# Editing a minibinder against a MOSC domain-containing protein

The target is a MOSC domain-containing protein from unclassified Candidatus Eisenbacteria.

Target sequence: MTPTVVALHLSSASRAPLRRVEQADALLDRGLEGDRHAKPGSRRSVLLMEQEVLGDLGLAAGDVREQVTVRGLDLGALAAGARLRVGGALLEVSEPCAPCARMDELRPGLRAAIAGRRGRFVRVVGAGRIAVGDGLVLQPPG

Starting binder: DAARRAKRAKLRGMSPEERRAQFREDLAYFRQALRPAREAIRSGRASELTRRFYRQQRRAFMRFIM

The two are predicted to dock like this:
Amino acid sequence: MTPTVVALHLSSASRAPLRRVEQADALLDRGLEGDRHAKPGSRRSVLLMEQEVLGDLGLAAGDVREQVTVRGLDLGALAAGARLRVGGALLEVSEPCAPCARMDELRPGLRAAIAGRRGRFVRVVGAGRIAVGDGLVLQPPG
Amino acid sequence: DAARRAKRAKLRGMSPEERRAQFREDLAYFRQALRPAREAIRSGRASELTRRFYRQQRRAFMRFIM
Repeated sequence: MTPTVVALHLSSASRAPLRRVEQADALLDRGLEGDRHAKPGSRRSVLLMEQEVLGDLGLAAGDVREQVTVRGLDLGALAAGARLRVGGALLEVSEPCAPCARMDELRPGLRAAIAGRRGRFVRVVGAGRIAVGDGLVLQPPG
Repeated sequence: DAARRAKRAKLRGMSPEERRAQFREDLAYFRQALRPAREAIRSGRASELTRRFYRQQRRAFMRFIM
């Protein structure tokens, strides 16, 4: 299975429903245009989440408020600093996202069930457009 | 693929010694980027998704540098 973007979501407010989109512009050193997490210099501006983990837990894309839902990609298999070409953008892997008490608000016991696989943050290190259906690939060596 | 063509052109301009050094550098890059996967596989704790993902990336890497 080729690593693929299967969903994109933007957040306008902390507890508001996410907006599903078919494409988003990744902005250098900020995040996705139109997303409230897009802030200069943040290592936490874009959250990636594996569709496979969501499926194991009976969750749908966007349920854990991720921006980029991916299939065929093991985020835990990449070192911090590894870079992925995603559509027209270049993303650099940052820290794992720790589950918080809000996971239990979504479903009792979810915080514990999703521990260690609650997604991974990335930084935008090359601007470009990301669309549903785009591939994700480790940046080739120079 | 433009990146692959550029890589091959760069390698053709190198001496055998320079090409060997470049391959070592490229391998170090790949190994570092996928170190967590490699460690999980080596220790016998890797999931099927991890193993499949690693094989795909290793295949793509080898195809790119060859």

All structures and binding outcomes here are computational predictions, and none has been measured.

## Step 1: Q22M/P36I

If Q22M/P36I is introduced, predicted binding is severely impaired. In the binder's second helix, Pro36 rests against target Ala77, Leu78 and Ala79, while Gln22 only grazes target Gly142. The variant cannot be placed reliably on the target. Losing the proline is the likelier cause, though the paired edits cannot be separated. The starting sequence remains the working design.

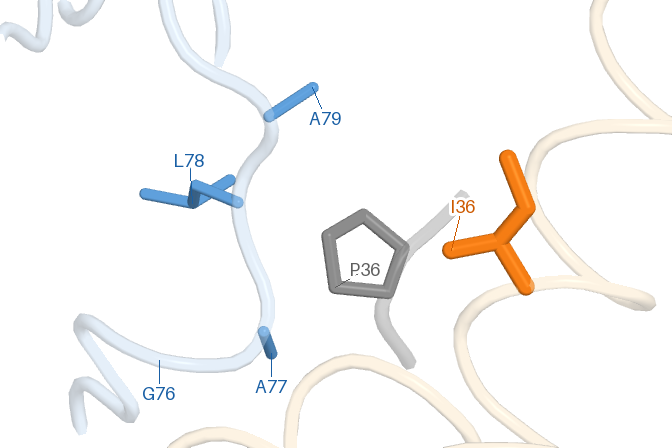
P36I laid onto the earlier pose, with the old side chain gray, the new one orange, and target Gly76, Ala77, Leu78 and Ala79 blue. Here and below, any dashes link polar atoms that lie close in one sampled model; only those that persist from model to model count as bonds in the text.

## Step 2: P36A

The P36A variant is expected to lose much of its affinity, and no dependable binding arrangement emerges. Alanine usually suits a helix better than proline does, so the ring's shape, or the bend it can give a helix, may be what fits target Ala77 through Ala79.

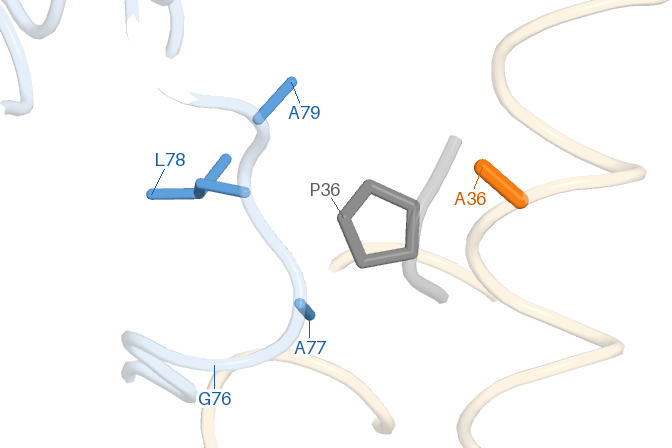
P36A overlaid on the earlier pose beside target Gly76 through Ala79.

## Step 3: P36D

For P36D, computed affinity is far lower than the working design's. The binder's placement is again uncertain. Aspartate would bring a charge to the nonpolar target side chains that proline covers, probably a poor match.

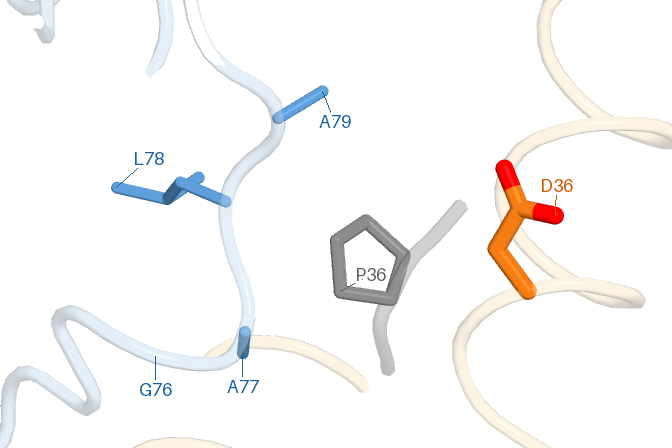
P36D superimposed on the earlier pose, with target Ala77, Leu78 and Ala79.

## Step 4: P36L

With P36L, the binder likely ranks far below the working design. Leucine keeps the position hydrophobic, yet it too yields no trustworthy complex. Small, charged and bulky replacements all fare badly, which suggests a need for proline's particular geometry.

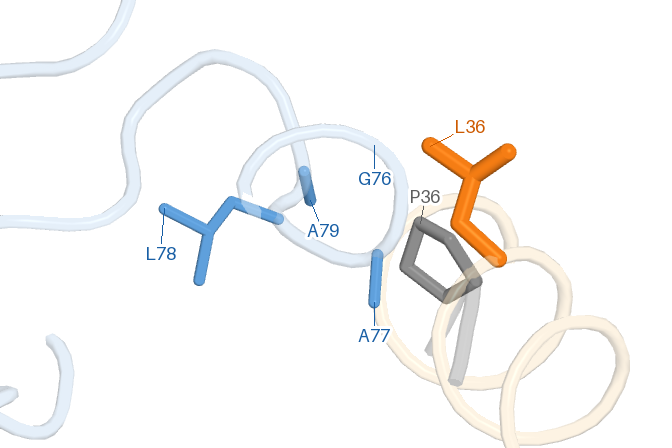
P36L next to target Gly76 through Ala79.

## Step 5: T50H

The edit under evaluation is T50H, and the result is a looser predicted binder. Thr50, in the binder's third helix, hydrogen-bonds to target Asp74. Histidine keeps that bond and adds packing against target Asp74 and Ala77, but binder Leu49 loses touch with Asp74. The larger ring may disturb the local fit despite its extra contacts.

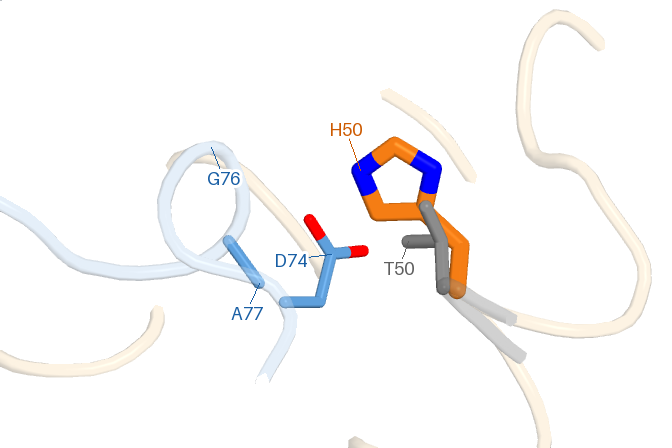
T50H with target Asp74, Gly76 and Ala77.

## Step 6: Y29I

Here Y29I is examined, and modelled binding is diminished. Tyr29, in the binder's second helix, hydrogen-bonds to the backbone of target Gln139 and lies against that residue and Pro141. Isoleucine, shorter and without a hydroxyl, holds no lasting contact. Binder Lys7 and Gln56 also lose their bonds to the target backbone.

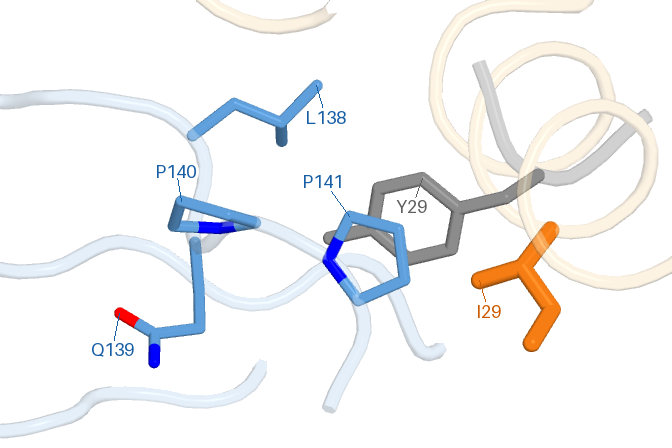
Y29I beside target Leu138 through Pro141.

## Step 7: Y54F

If Y54F is introduced, predicted binding improves. Neither ring at this third-helix position steadily touches the target, so removing the hydroxyl presumably acts indirectly, perhaps through the binder's own packing. Binder Lys10 replaces Lys7 in bonding to target Gly142, binder Tyr29 gains a bond to the backbone of target Arg83, and binder Asp26 moves from target Pro141 to Pro140. Y54F enters the working design.

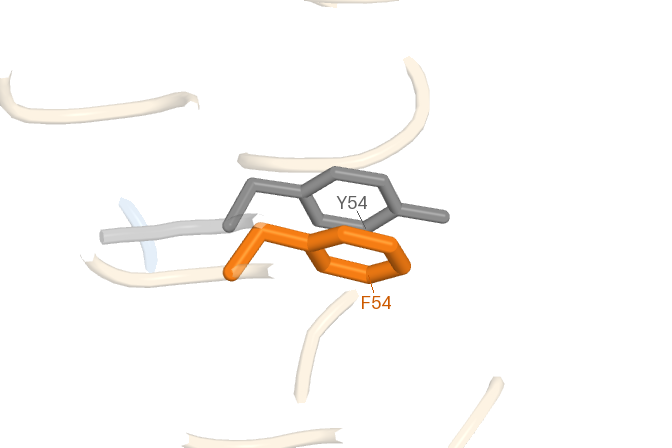
Y54F, with no target residue near enough to draw.

## Step 8: M14L/L49N

The M14L/L49N variant is expected to keep about the same affinity. Binder position 14, in a loop, makes no lasting target contact either way. In the third helix, binder Asn49 retains leucine's contact with target Gly72 and adds a hydrogen bond to target Glu52. Gains may be offset by losses, including binder Tyr29's bond to target Arg83. Neither edit is kept.

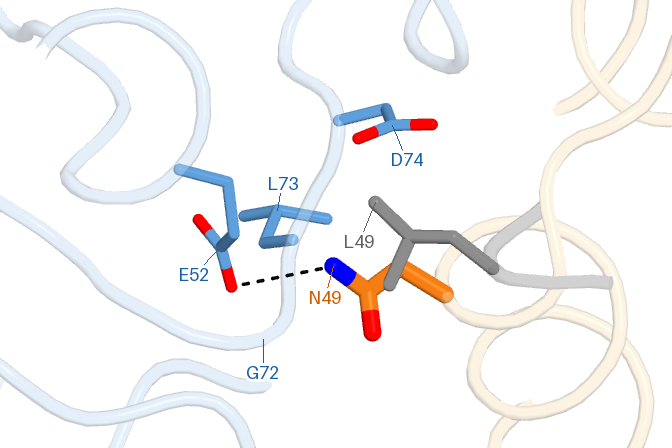
L49N with target Glu52, Gly72, Leu73 and Asp74.

## Step 9: K10R/Q32R

For K10R/Q32R, computed affinity is higher than the working design's. Arg10, in the binder's first helix, bonds to the backbone of target Gly142 as lysine does, and binder Lys7 regains its bond there. Positive side chains may suit this end of the target chain. In the second helix, binder Arg32 only brushes target Ala79, like the glutamine it replaces. Neither edit can be credited alone, and both are carried forward.

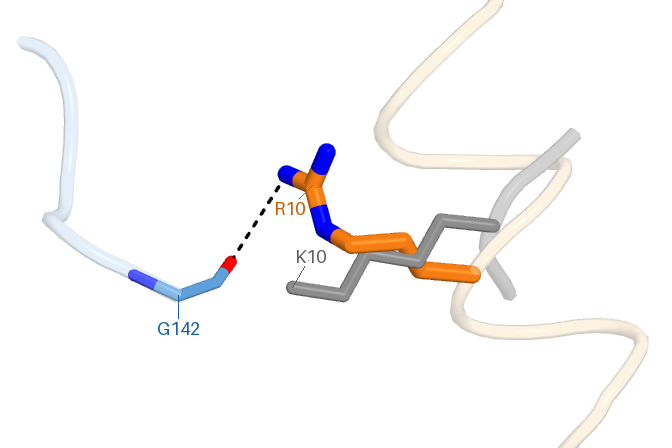
K10R beside target Gly142.

## Step 10: P36I/Q56H

With P36I/Q56H, the binder likely ranks far below the working design. Gln56, in the binder's third helix, bonds to the backbone of target Met1 and touches target Thr2 and Pro3. The variant has no reliable docking arrangement. Losing binder Pro36 could account for that, leaving the histidine's effect unknown.

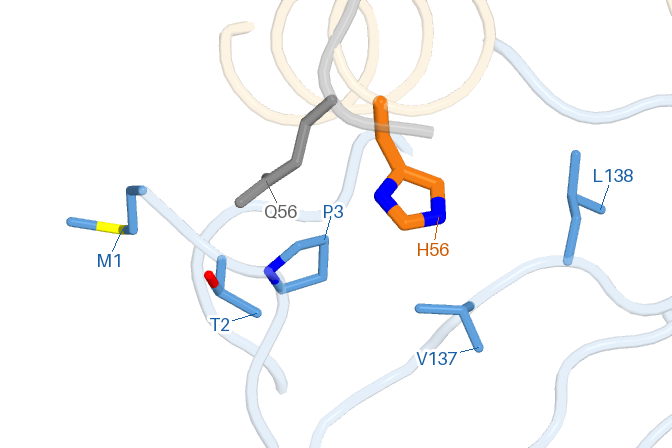
Q56H laid onto the earlier pose, with target Met1, Thr2, Pro3, Val137 and Leu138.

## Step 11: R38L

The edit under evaluation is R38L, and it gives a looser predicted binder. Neither side chain at this second-helix position holds a target contact. Elsewhere, binder Arg10 and Tyr29 lose their bonds to target Gly142 and Arg83, respectively. The effect appears indirect, and the contacts do not reveal how it arises.

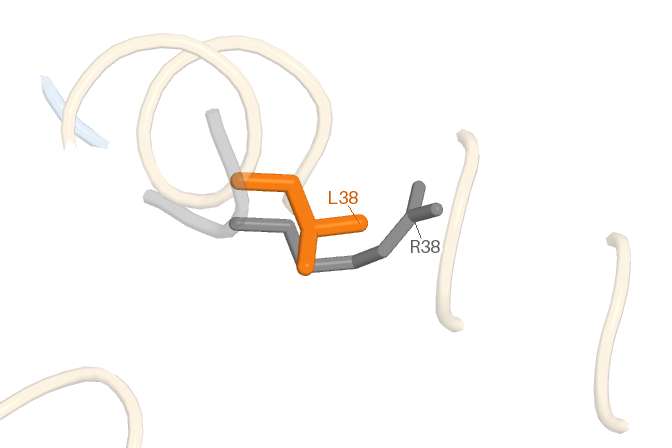
R38L, with no target residue within drawing range.

## Step 12: A37L

Here A37L is examined, and modelled binding is greatly diminished. Ala37, in the binder's second helix, sits close enough to target Ala77 for their backbones to hydrogen-bond. Leucine still touches Ala77, but that bond disappears and the binder shifts. The bulkier side chain probably prevents the close approach.

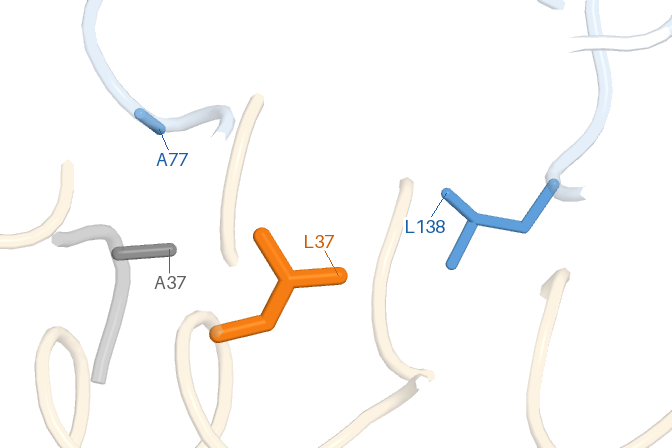
A37L with target Ala77 and Leu138.

## Step 13: L34F

If L34F is introduced, the prediction is improved binding. Leu34, in the binder's second helix, contacts target Leu138, while phenylalanine reaches both Leu138 and target Leu78. The broader ring plausibly fills this hydrophobic patch better. Binder Tyr29 also trades its contacts with target Gln139 for packing against Leu138. L34F joins the working design.

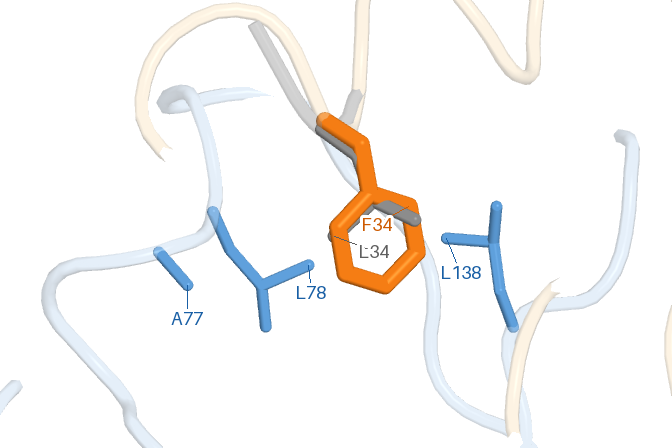
L34F among target Ala77, Leu78 and Leu138.

## Step 14: D26M

The D26M variant is expected to lose a great deal of affinity. Asp26, in the binder's second helix, touches target Pro140, and methionine reaches Pro141 as well. However, binder Lys7 loses its bond to target Gly142, and binder Phe61 and Phe64 leave target Gln139. Aspartate's charge may help organize nearby basic side chains, a role methionine cannot fill.

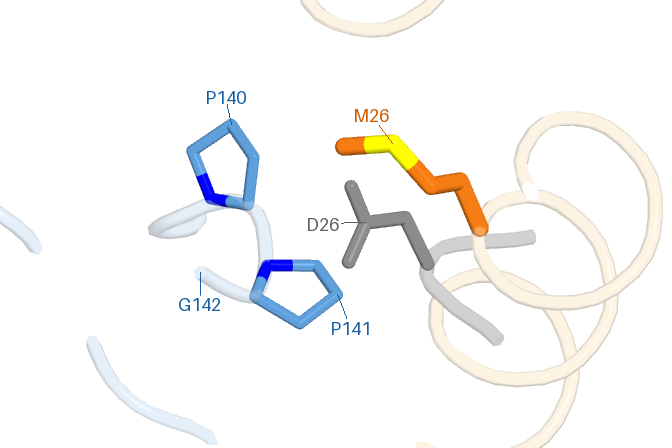
D26M beside target Pro140, Pro141 and Gly142.

## Step 15: Q57N

For Q57N, computed affinity is far lower than the working design's. Gln57, in the binder's third helix, hydrogen-bonds to the backbone of target Leu136 and Leu138 and leans on Val137 between them. Asparagine offers the same amide on a side chain one carbon shorter and sustains none of these contacts, suggesting that reach is essential.

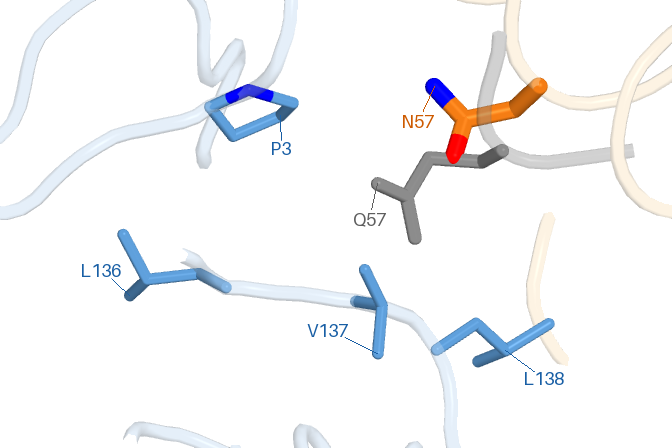
Q57N with target Pro3, Leu136, Val137 and Leu138.

## Step 16: Y29R

With Y29R, the binder likely ranks far below the working design. Binder Tyr29 now bonds to the backbone of target Gly81 and Arg83 and nestles against target Leu138, Pro140 and Pro141. Arginine merely skims target Gly142. Together with Y29I, this suggests that the site prefers a flat ring with a polar tip.

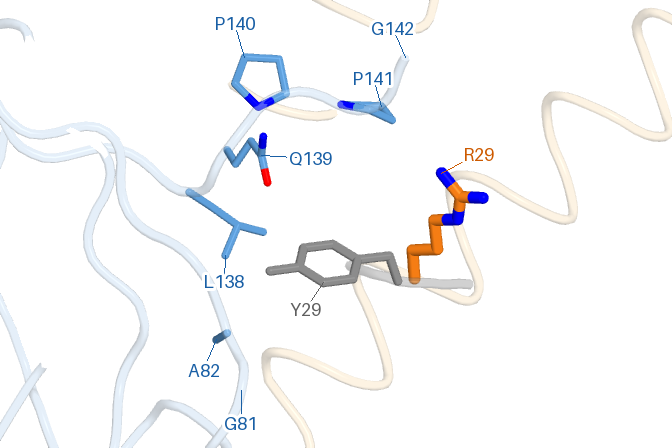
Y29R with target Gly81, Ala82 and Leu138 through Gly142.

## The resulting design

The best design carries K10R/Q32R/L34F/Y54F and is predicted to bind far better than the starting binder.

Final sequence: DAARRAKRARLRGMSPEERRAQFREDLAYFRRAFRPAREAIRSGRASELTRRFFRQQRRAFMRFIM

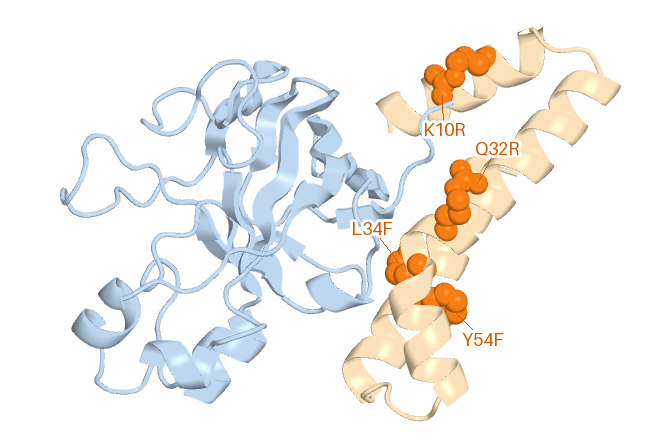
The final complex, with the target pale blue, the binder pale orange and the side chains changed by K10R/Q32R/L34F/Y54F as orange spheres.

## What this target wants from a binder

The predictions favor hydrophobic cover for target Leu78, Leu138 and their surroundings, supplied by binder Phe30, Phe34 and Phe53, with binder Phe61, Phe64 and Ile65 against target Pro140. Beside target Ala77 through Ala79 they favor compact binder residues: Pro36 for its shape, and Ala33 and Ala37 where the backbones hydrogen-bond.

The favored polar contacts mostly reach the target's backbone, through binder Tyr29, the full length of Gln57, and basic first-helix side chains near target Gly142. Threonine is preferred to histidine at binder position 50, opposite target Asp74. Away from direct contact, binder Phe54 and Arg38 are favored, while Arg10 and Arg32 are supported only as a pair.

The predictions argue against replacing binder Pro36 or Tyr29, putting a bulky residue at 37, shortening Gln57, or exchanging Asp26 or Arg38 for hydrophobic residues. An added contact does not by itself improve predicted binding, so weigh it against what the rest of the interface gives up.